Substitutions in a minibinder against a BamD-like protein

The surface covered by the binder ran across several helices and a C-terminal loop of the target, an outer membrane lipoprotein BamD-like domain-containing protein from Flavobacteriales. It mixed aromatic and aliphatic side chains with charged ones.

Target sequence: MKPRLGVFLILMGLGFGCGGGQVEPALLADIEALEQRAFDGDDMVSDVRTALLVSYGDFARLHADHAFAPEALFRRADLLVSAGKFEQAVLQYQDLHDGYPKFDKRPDCALLMAFVYDVHLKDKPLARRAYLRTAAIHPGTPQAETALQSVAWMDGQGALPAEMLP

Starting binder, 66 residues: MSSEAIKEIKESFEYFIKKVSEWLNEIKNDKSLSKFDKMVVARFLIYLVIKVLEFVSKILKEDKKS

Predicted complex (target, then binder):
Amino acid sequence: MKPRLGVFLILMGLGFGCGGGQVEPALLADIEALEQRAFDGDDMVSDVRTALLVSYGDFARLHADHAFAPEALFRRADLLVSAGKFEQAVLQYQDLHDGYPKFDKRPDCALLMAFVYDVHLKDKPLARRAYLRTAAIHPGTPQAETALQSVAWMDGQGALPAEMLP
Amino acid sequence: MSSEAIKEIKESFEYFIKKVSEWLNEIKNDKSLSKFDKMVVARFLIYLVIKVLEFVSKILKEDKKS
């Protein structure tokens, strides 16, 4: 066993739950309840998704200094991808990446932007630039290695990840 | 590209898919992860599968030019 799933390990490295301190318990409780409804059901109820997008945005706007604020924006961007709002998702990842320089998932933001350009928007020139920027800004991270591997794969180079990604 | 080389590529891809499936199951059963974290990791794995498929397709097309 023990392949290094670097992307997997990094994504799991920030197990950010609701903090022990109280900043806006009603809004956090509302978000938690909406998340429970979104993930326990088999249907993607449009009003639940819309309410989550609004609530994540409101939390970050009203409580920009709270530790959950960048996580809320990260979840907002991912939900935008799930909703097929790919251009909005890229903008959210970019704003988050630039606005929270200490956010642990900044390398994930950069790499997810590149994947959205590549897989969903199907814009290879922008995807290549986003991958290379990920590696330049976040050197030595598993996300940087994945980004460089993705560029090599676009060019028909590189190798299959027999041990997966570092 | 020889039939042996094609077989090796196919076997490597099958191994990769098997590993992805194992990781998805480990993630699904990891109770220390939020549901959002599980969904994001699964999204990354799906993207990697797509990229590997595109890579394999490009390798096989490039070989036809020899």
């Amino acid at each position: 066993m023990k392949p290094r799933l670097g992307v997997f390990l990094i994504l799991m490295g920030l197990g950010f739950g609701c903090g022990g301190g109280q900043v806006e318990p009603a809004l956090l409780a509302d978000i938690e309840a909406l998340e429970q409804r979104a993930f326990d059901g088999d249907d993607m109820v449009s009003d639940v998704r819309t309410a989550l997008l609004v609530s994540y945005g409101d939390f970050a706007r009203l409580h920009a200094d709270h530790a959950f604020a960048p996580e809320a924006l990260f979840r907002r961007a991912d939900l935008l991808v799930s909703a097929g709002k790919f251009e909005q998702a890229v903008l959210q990842y970019q704003d988050l990446h630039d606005g929270y320089p200490k956010f642990d998932k900044r390398p994930d933001c950069a790499l997810l932007m590149a994947f959205v350009y590549d897989v969903h928007l199907k814009d290879k020139p922008l995807a290549r630039r986003a991958y290379l920027r990920t590696a330049a800004i976040h050197p030595g991270t598993p996300q940087a290695e994945t980004a460089l591997q993705s560029v090599a794969w676009m060019d028909g180079q590189g190798a299959l990840p027999a041990e997966m990604l570092p | 590209m020889s039939s042996e080389a094609i077989k090796e590529i196919k076997e490597s891809f099958e191994y990769f898919i098997k590993k992805v499936s194992e990781w998805l199951n480990e993630i699904k059963n990891d109770k220390s992860l939020s549901k959002f974290d599980k969904m994001v990791v699964a999204r990354f794995l799906i993207y990697l599968v797509i990229k590997v498929l595109e890579f394999v397709s490009k390798i096989l097309k490039e070989d036809k030019k020899s």

The binder made most of its contacts through its second helix. All structures and outcomes were computed rather than measured, with each mutant judged by how its predicted interface scored.

The first mutant, W23E/Y47S, scored far below the starting design. Binder Trp23 had rested on target Pro3, while binder Tyr47 had lain against target Phe115, Val119 and His120, hydrogen-bonding to the histidine. The mutant could not be placed reliably, and either lost ring may have been responsible.

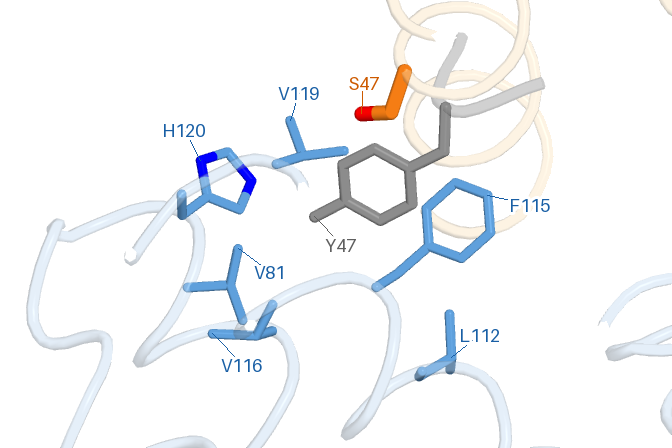
Y47S near target Phe115, Val119 and His120, with the old side chain gray, the new one orange and target residues blue. Throughout, dashed lines are the polar contacts of just the one model drawn; only those that persist from model to model count as bonds in the text.

With F16Y/M39R, computed binding went up, and both substitutions were carried forward. In the first helix, Tyr16 kept the contact with target Met164 and added Pro161 and Glu163. In the second, Arg39 still lay against target Phe39 but also formed a salt bridge with Asp78 and a hydrogen bond to Ser82. Arginine's long stem and charged tip plausibly suited this mixed patch, although either substitution could have supplied the gain.

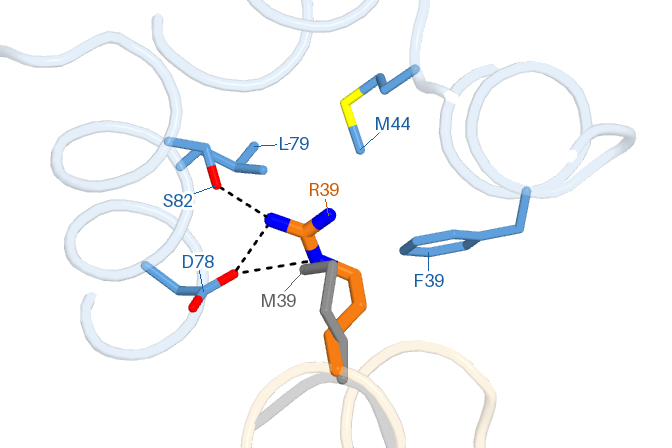
M39R beside target Phe39, Asp78 and Ser82.

R43K/F55I scored below the best design so far. Lys43 retained the salt bridge to target Asp78 but lost arginine's contact with Val81 and its hydrogen bonds to Ser82 and the Asp78 backbone. Farther along the second helix, the smaller Ile55 touched target Trp153 and Leu160 but no longer Gly156 or Gly158.

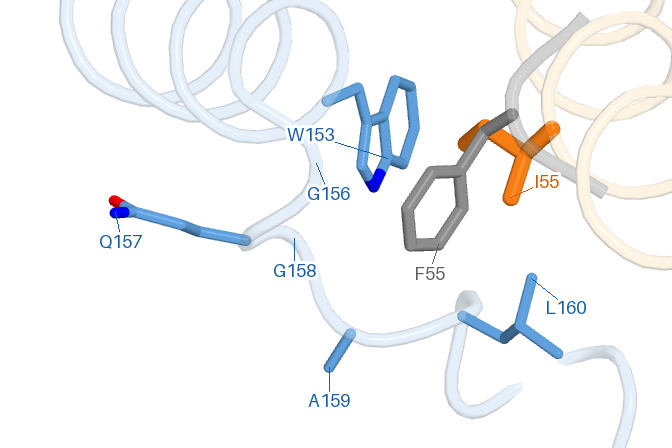
F55I near target Trp153, Gly156, Gly158 and Leu160.

Computed binding fell sharply with S12F/F36D/F55M, which gave no dependable complex. Binder Phe36, early in the second helix, had nestled among target Phe39, Arg75, Asp78 and Leu79. Aspartate would remove that packing and bring negative charge near Asp78, though the changes facing target Met164 and Trp153 may also have mattered.

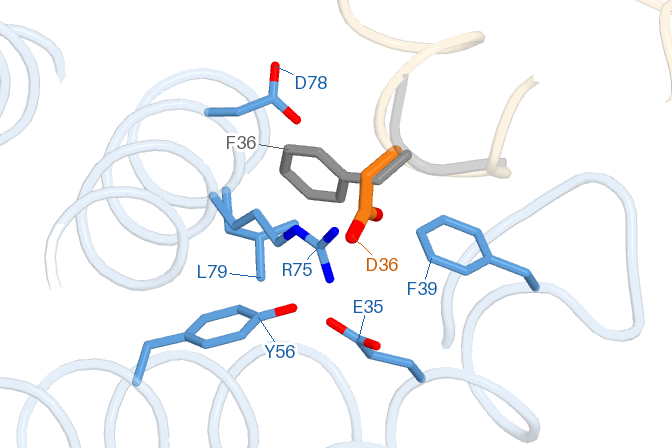
F36D laid onto the earlier design's pose, with target Phe39, Arg75 and Asp78.

S32W/F36E/Y47F also scored far lower, leaving the binder's position uncertain. Its loop residue Ser32 had made no consistent contact. The likelier causes were another acid at position 36 and removal of the Tyr47 hydroxyl, the hydrogen-bond partner of target His120.

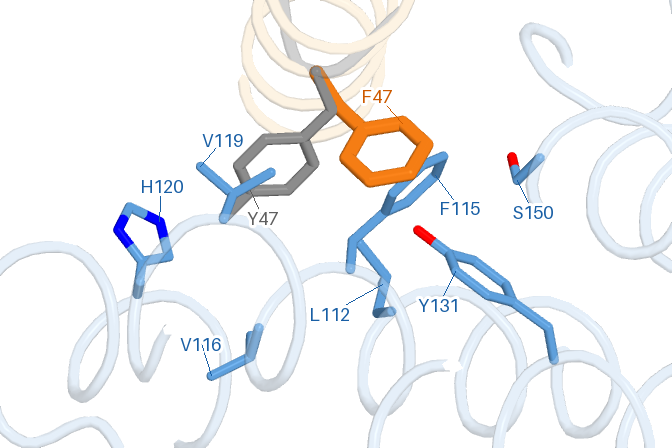
Y47F laid onto the earlier design's pose, with target Phe115, Val119 and His120.

For F36V/F55I, computed binding went down steeply. Val36 reached target Phe39 and Arg75 but not Asp78 or Leu79, Ile55 again missed the target's loop glycines, and binder Arg39 lost its hydrogen bond to target Ser82. The drop exceeded that of R43K/F55I, suggesting that position 36 needed size as well as hydrophobicity.

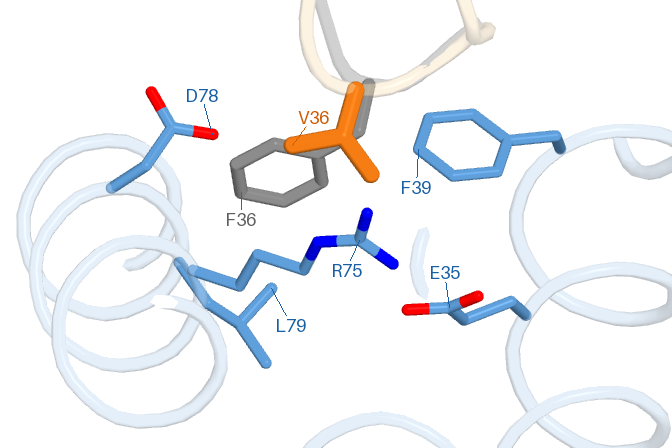
F36V among target Phe39, Arg75, Asp78 and Leu79.

The first-helix mutant S12M/Y16K scored far below the best design so far. Met12 spread beyond target Met164 to Leu160, Leu165 and Pro166, while Lys16 gave up target Pro161 but hydrogen-bonded to the backbone of Glu163 and Leu165. These contacts did not readily explain so large a loss.

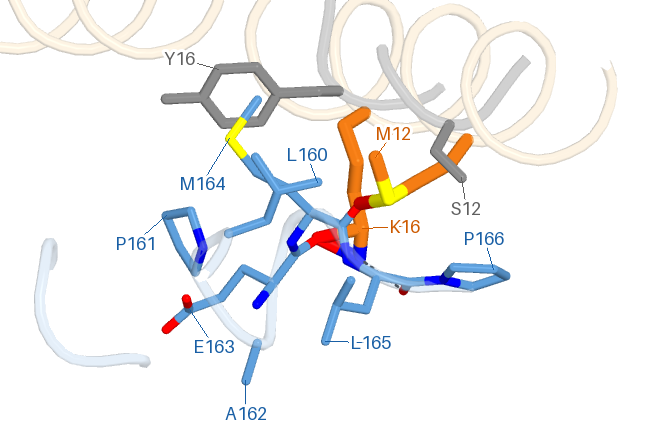
S12M/Y16K along the target segment from Leu160 to Pro166.

F36W/L48Y/F55Y left computed binding about unchanged and was not kept. Trp36 added a hydrogen bond to target Glu35 and contact with Tyr56. Tyr48 leaned on target Thr146 and Trp153, which leucine had only grazed, and Tyr55 hydrogen-bonded to the target Gly158 backbone. Gains and costs may have cancelled, but the contacts showed little obvious cost.

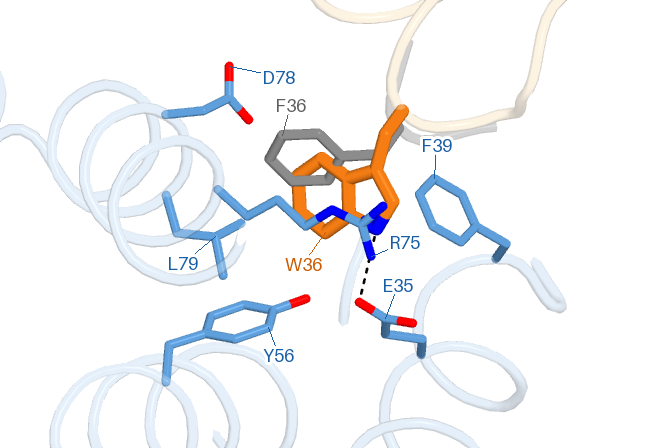
F36W among target Glu35, Phe39, Tyr56 and Arg75.

S12M/K35Q/F55Y scored about level with the best design so far, which was retained. Met12 and Gln35 touched target Met164 and Phe39, respectively, as their predecessors had. Tyr55 again bonded to target Gly158, while binder Lys58 lost contact with target Gly156.

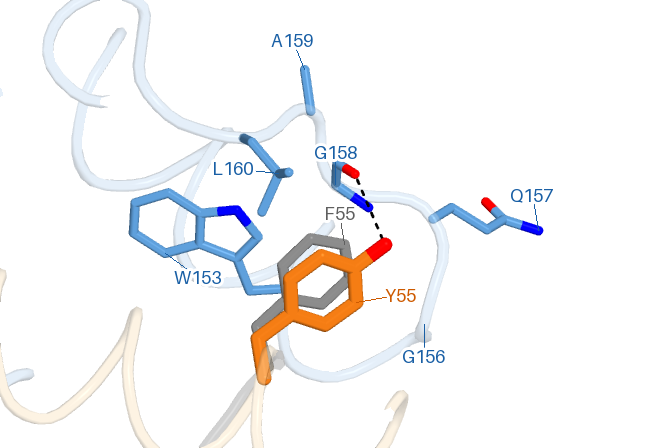
F55Y beside target Trp153, Gly158 and Leu160.

A large fall in computed binding followed R43L/K51W/E54K, and no reliable arrangement emerged. Leucine could not reproduce the polar bonds from binder Arg43 to target Asp78 and Ser82, nor tryptophan the salt bridge from binder Lys51 to target Asp118. Any relief of repulsion between binder Glu54 and target Asp118 was apparently insufficient.

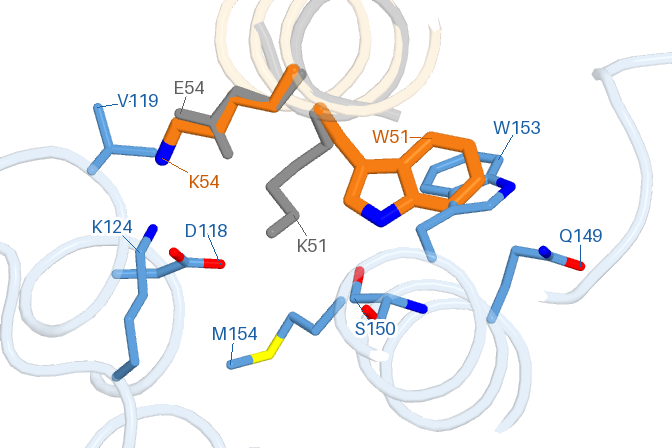
K51W/E54K laid onto the earlier design's pose, with target Asp118, Lys124 and Trp153.

F36K/L48N/V52L scored far lower and could not be positioned with confidence. A charge had again replaced the ring at position 36, this time a positive one, perhaps unfavorably close to target Arg75. Its effect could not be separated from those of the substitutions near target Trp153.

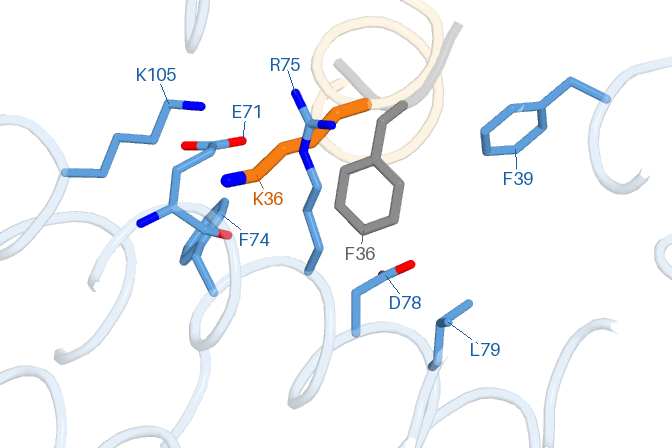
F36K laid onto the earlier design's pose, with target Phe39, Arg75 and Asp78.

K35Q/F36W/V40L scored above the best design so far and replaced it. Trp36 preserved phenylalanine's contacts, extended to target Tyr56 and hydrogen-bonded to Glu35, as a larger ring with an NH donor can. Gln35 stayed on target Phe39 and Leu40 on target Phe74, while binder Asp37 no longer lay near the like-charged target Glu71. Tryptophan made the most visible difference, but its contribution was not isolated.

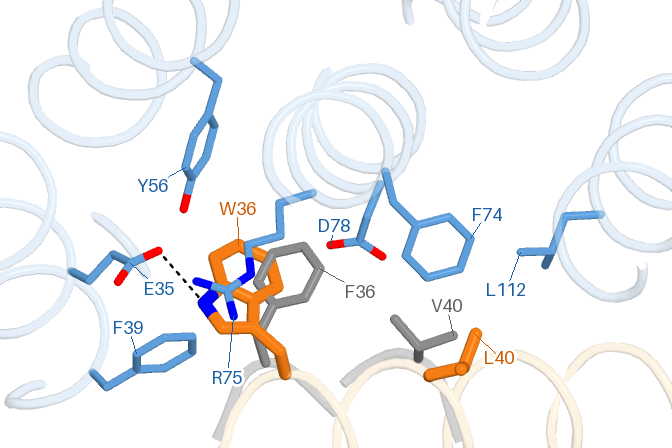
F36W/V40L with target Glu35, Phe39, Tyr56 and Phe74.

On this new background, S12M/L48Y lowered computed binding. Met12 touched target Leu160 but forfeited serine's hydrogen bond to the Met164 backbone. Tyr48 met target Trp153, Pro161 and Met164, while binder Phe13 and Tyr16 lost contacts with the target's tail. The larger side chains may have crowded that tail away from them.

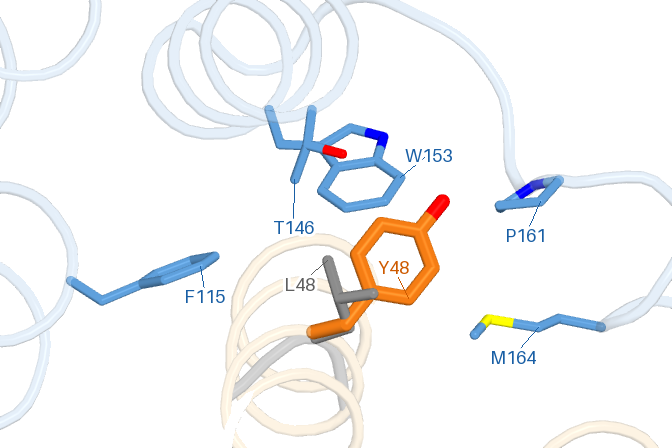
L48Y near target Trp153, Pro161 and Met164.

N29K/F55Y made no appreciable difference to computed binding and was not adopted. Position 29 in the first helix had no lasting target contact with either side chain. Tyr55 once more bonded to the target Gly158 backbone, so its hydroxyl appeared tolerated but of little net benefit, perhaps because it could bond to water equally well.

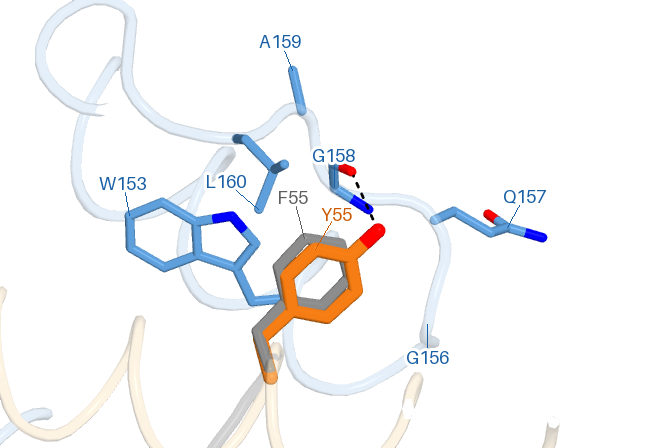
F55Y with target Trp153 and the loop from Gly156 to Leu160.

I9L/L48Y scored below the best design so far. Leu9 reached target Leu160, where isoleucine had only brushed Met164. Tyr48 contacted target Thr146, Trp153 and Pro161, and binder Tyr16 again lost that proline. The tyrosines may have competed for it, a loss not seen in the neutral F36W/L48Y/F55Y mutant.

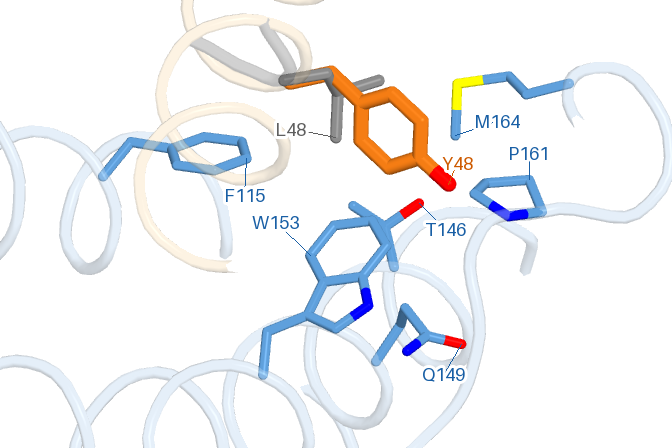
L48Y beside target Thr146, Trp153 and Pro161.

Computed binding also went down with R43E/V52L. Glu43 replaced arginine's salt bridge and hydrogen bonds with a negative charge next to target Asp78, the probable source of the penalty. Leu52 kept valine's contacts with target Trp153 and Pro161 and added Met164.

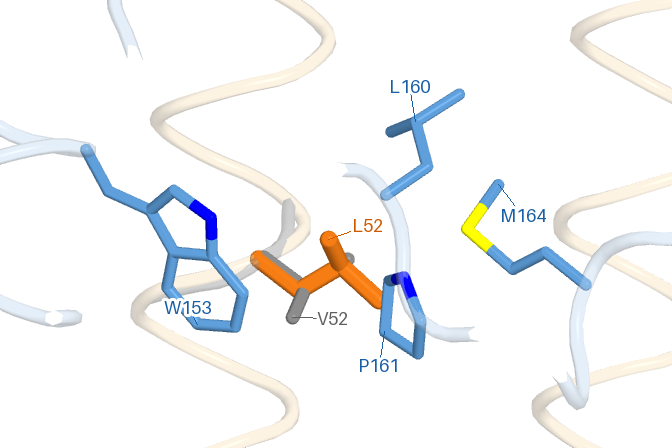
V52L near target Trp153, Pro161 and Met164.

Y16K/I50F/F55D scored far below the best design so far, and the binder shifted on the target. Lys16 merely skimmed target Leu160, and binder Ser12 and Phe13 released target Met164. Asp55 kept target Trp153 but lost the adjoining loop, whereas Phe50 touched target Val119 as isoleucine had. Exchanging rings for charges probably loosened the hold on the target's C-terminal region.

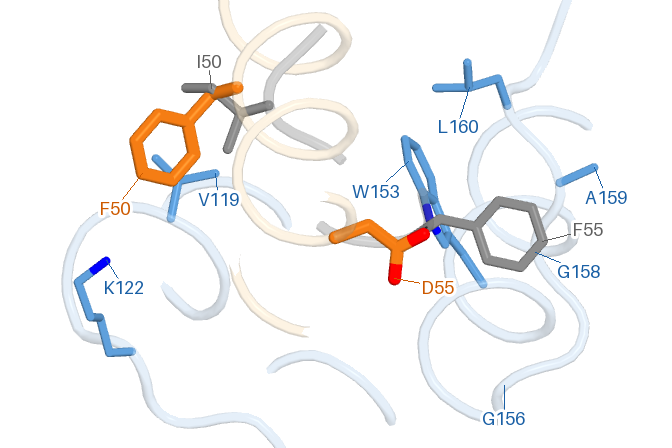
I50F/F55D with target Val119, Trp153 and Leu160.

The best design overall was F16Y/K35Q/F36W/M39R/V40L, which scored far above the starting binder and had a confidently predicted interface.

Final sequence: MSSEAIKEIKESFEYYIKKVSEWLNEIKNDKSLSQWDKRLVARFLIYLVIKVLEFVSKILKEDKKS

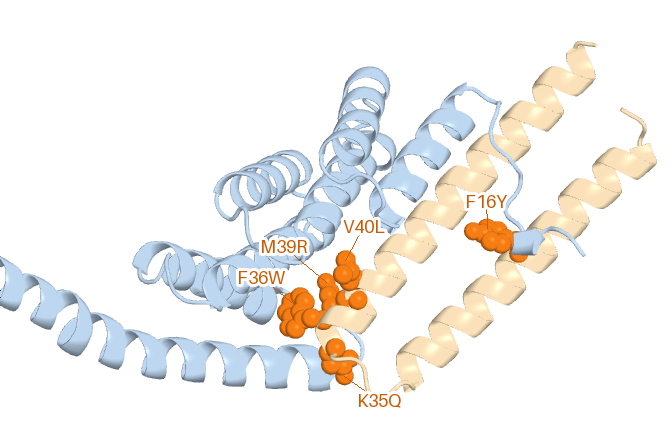
The final complex, with the target pale blue, the binder pale orange and side chains that differ from the start as orange spheres.

The predictions favored large aromatic residues at both ends of the second helix's binding face: tryptophan at 36, against target Glu35, Phe39 and Tyr56, and phenylalanine or tyrosine at 55, against target Trp153 and its neighboring loop. Between them, they favored arginines at 39 and 43 for target Asp78 and Ser82, along with retention of Tyr47 for target His120 and Lys51 for target Asp118. Binder Phe44, never varied, covered target Leu111, Leu112 and Phe115. In the first helix, an aromatic residue at 16 suited the target's tail.

Mutants scored lower when they carried a charged or small residue at 36, lysine at 16, isoleucine or aspartate at 55, or any tested replacement of binder Arg43, and none with added bulk at 12 or 48 scored higher. Because substitutions were always combined, these preferences remained inferences. Overall, the predictions favored keeping aromatic packing and matched charges over simply adding contacts.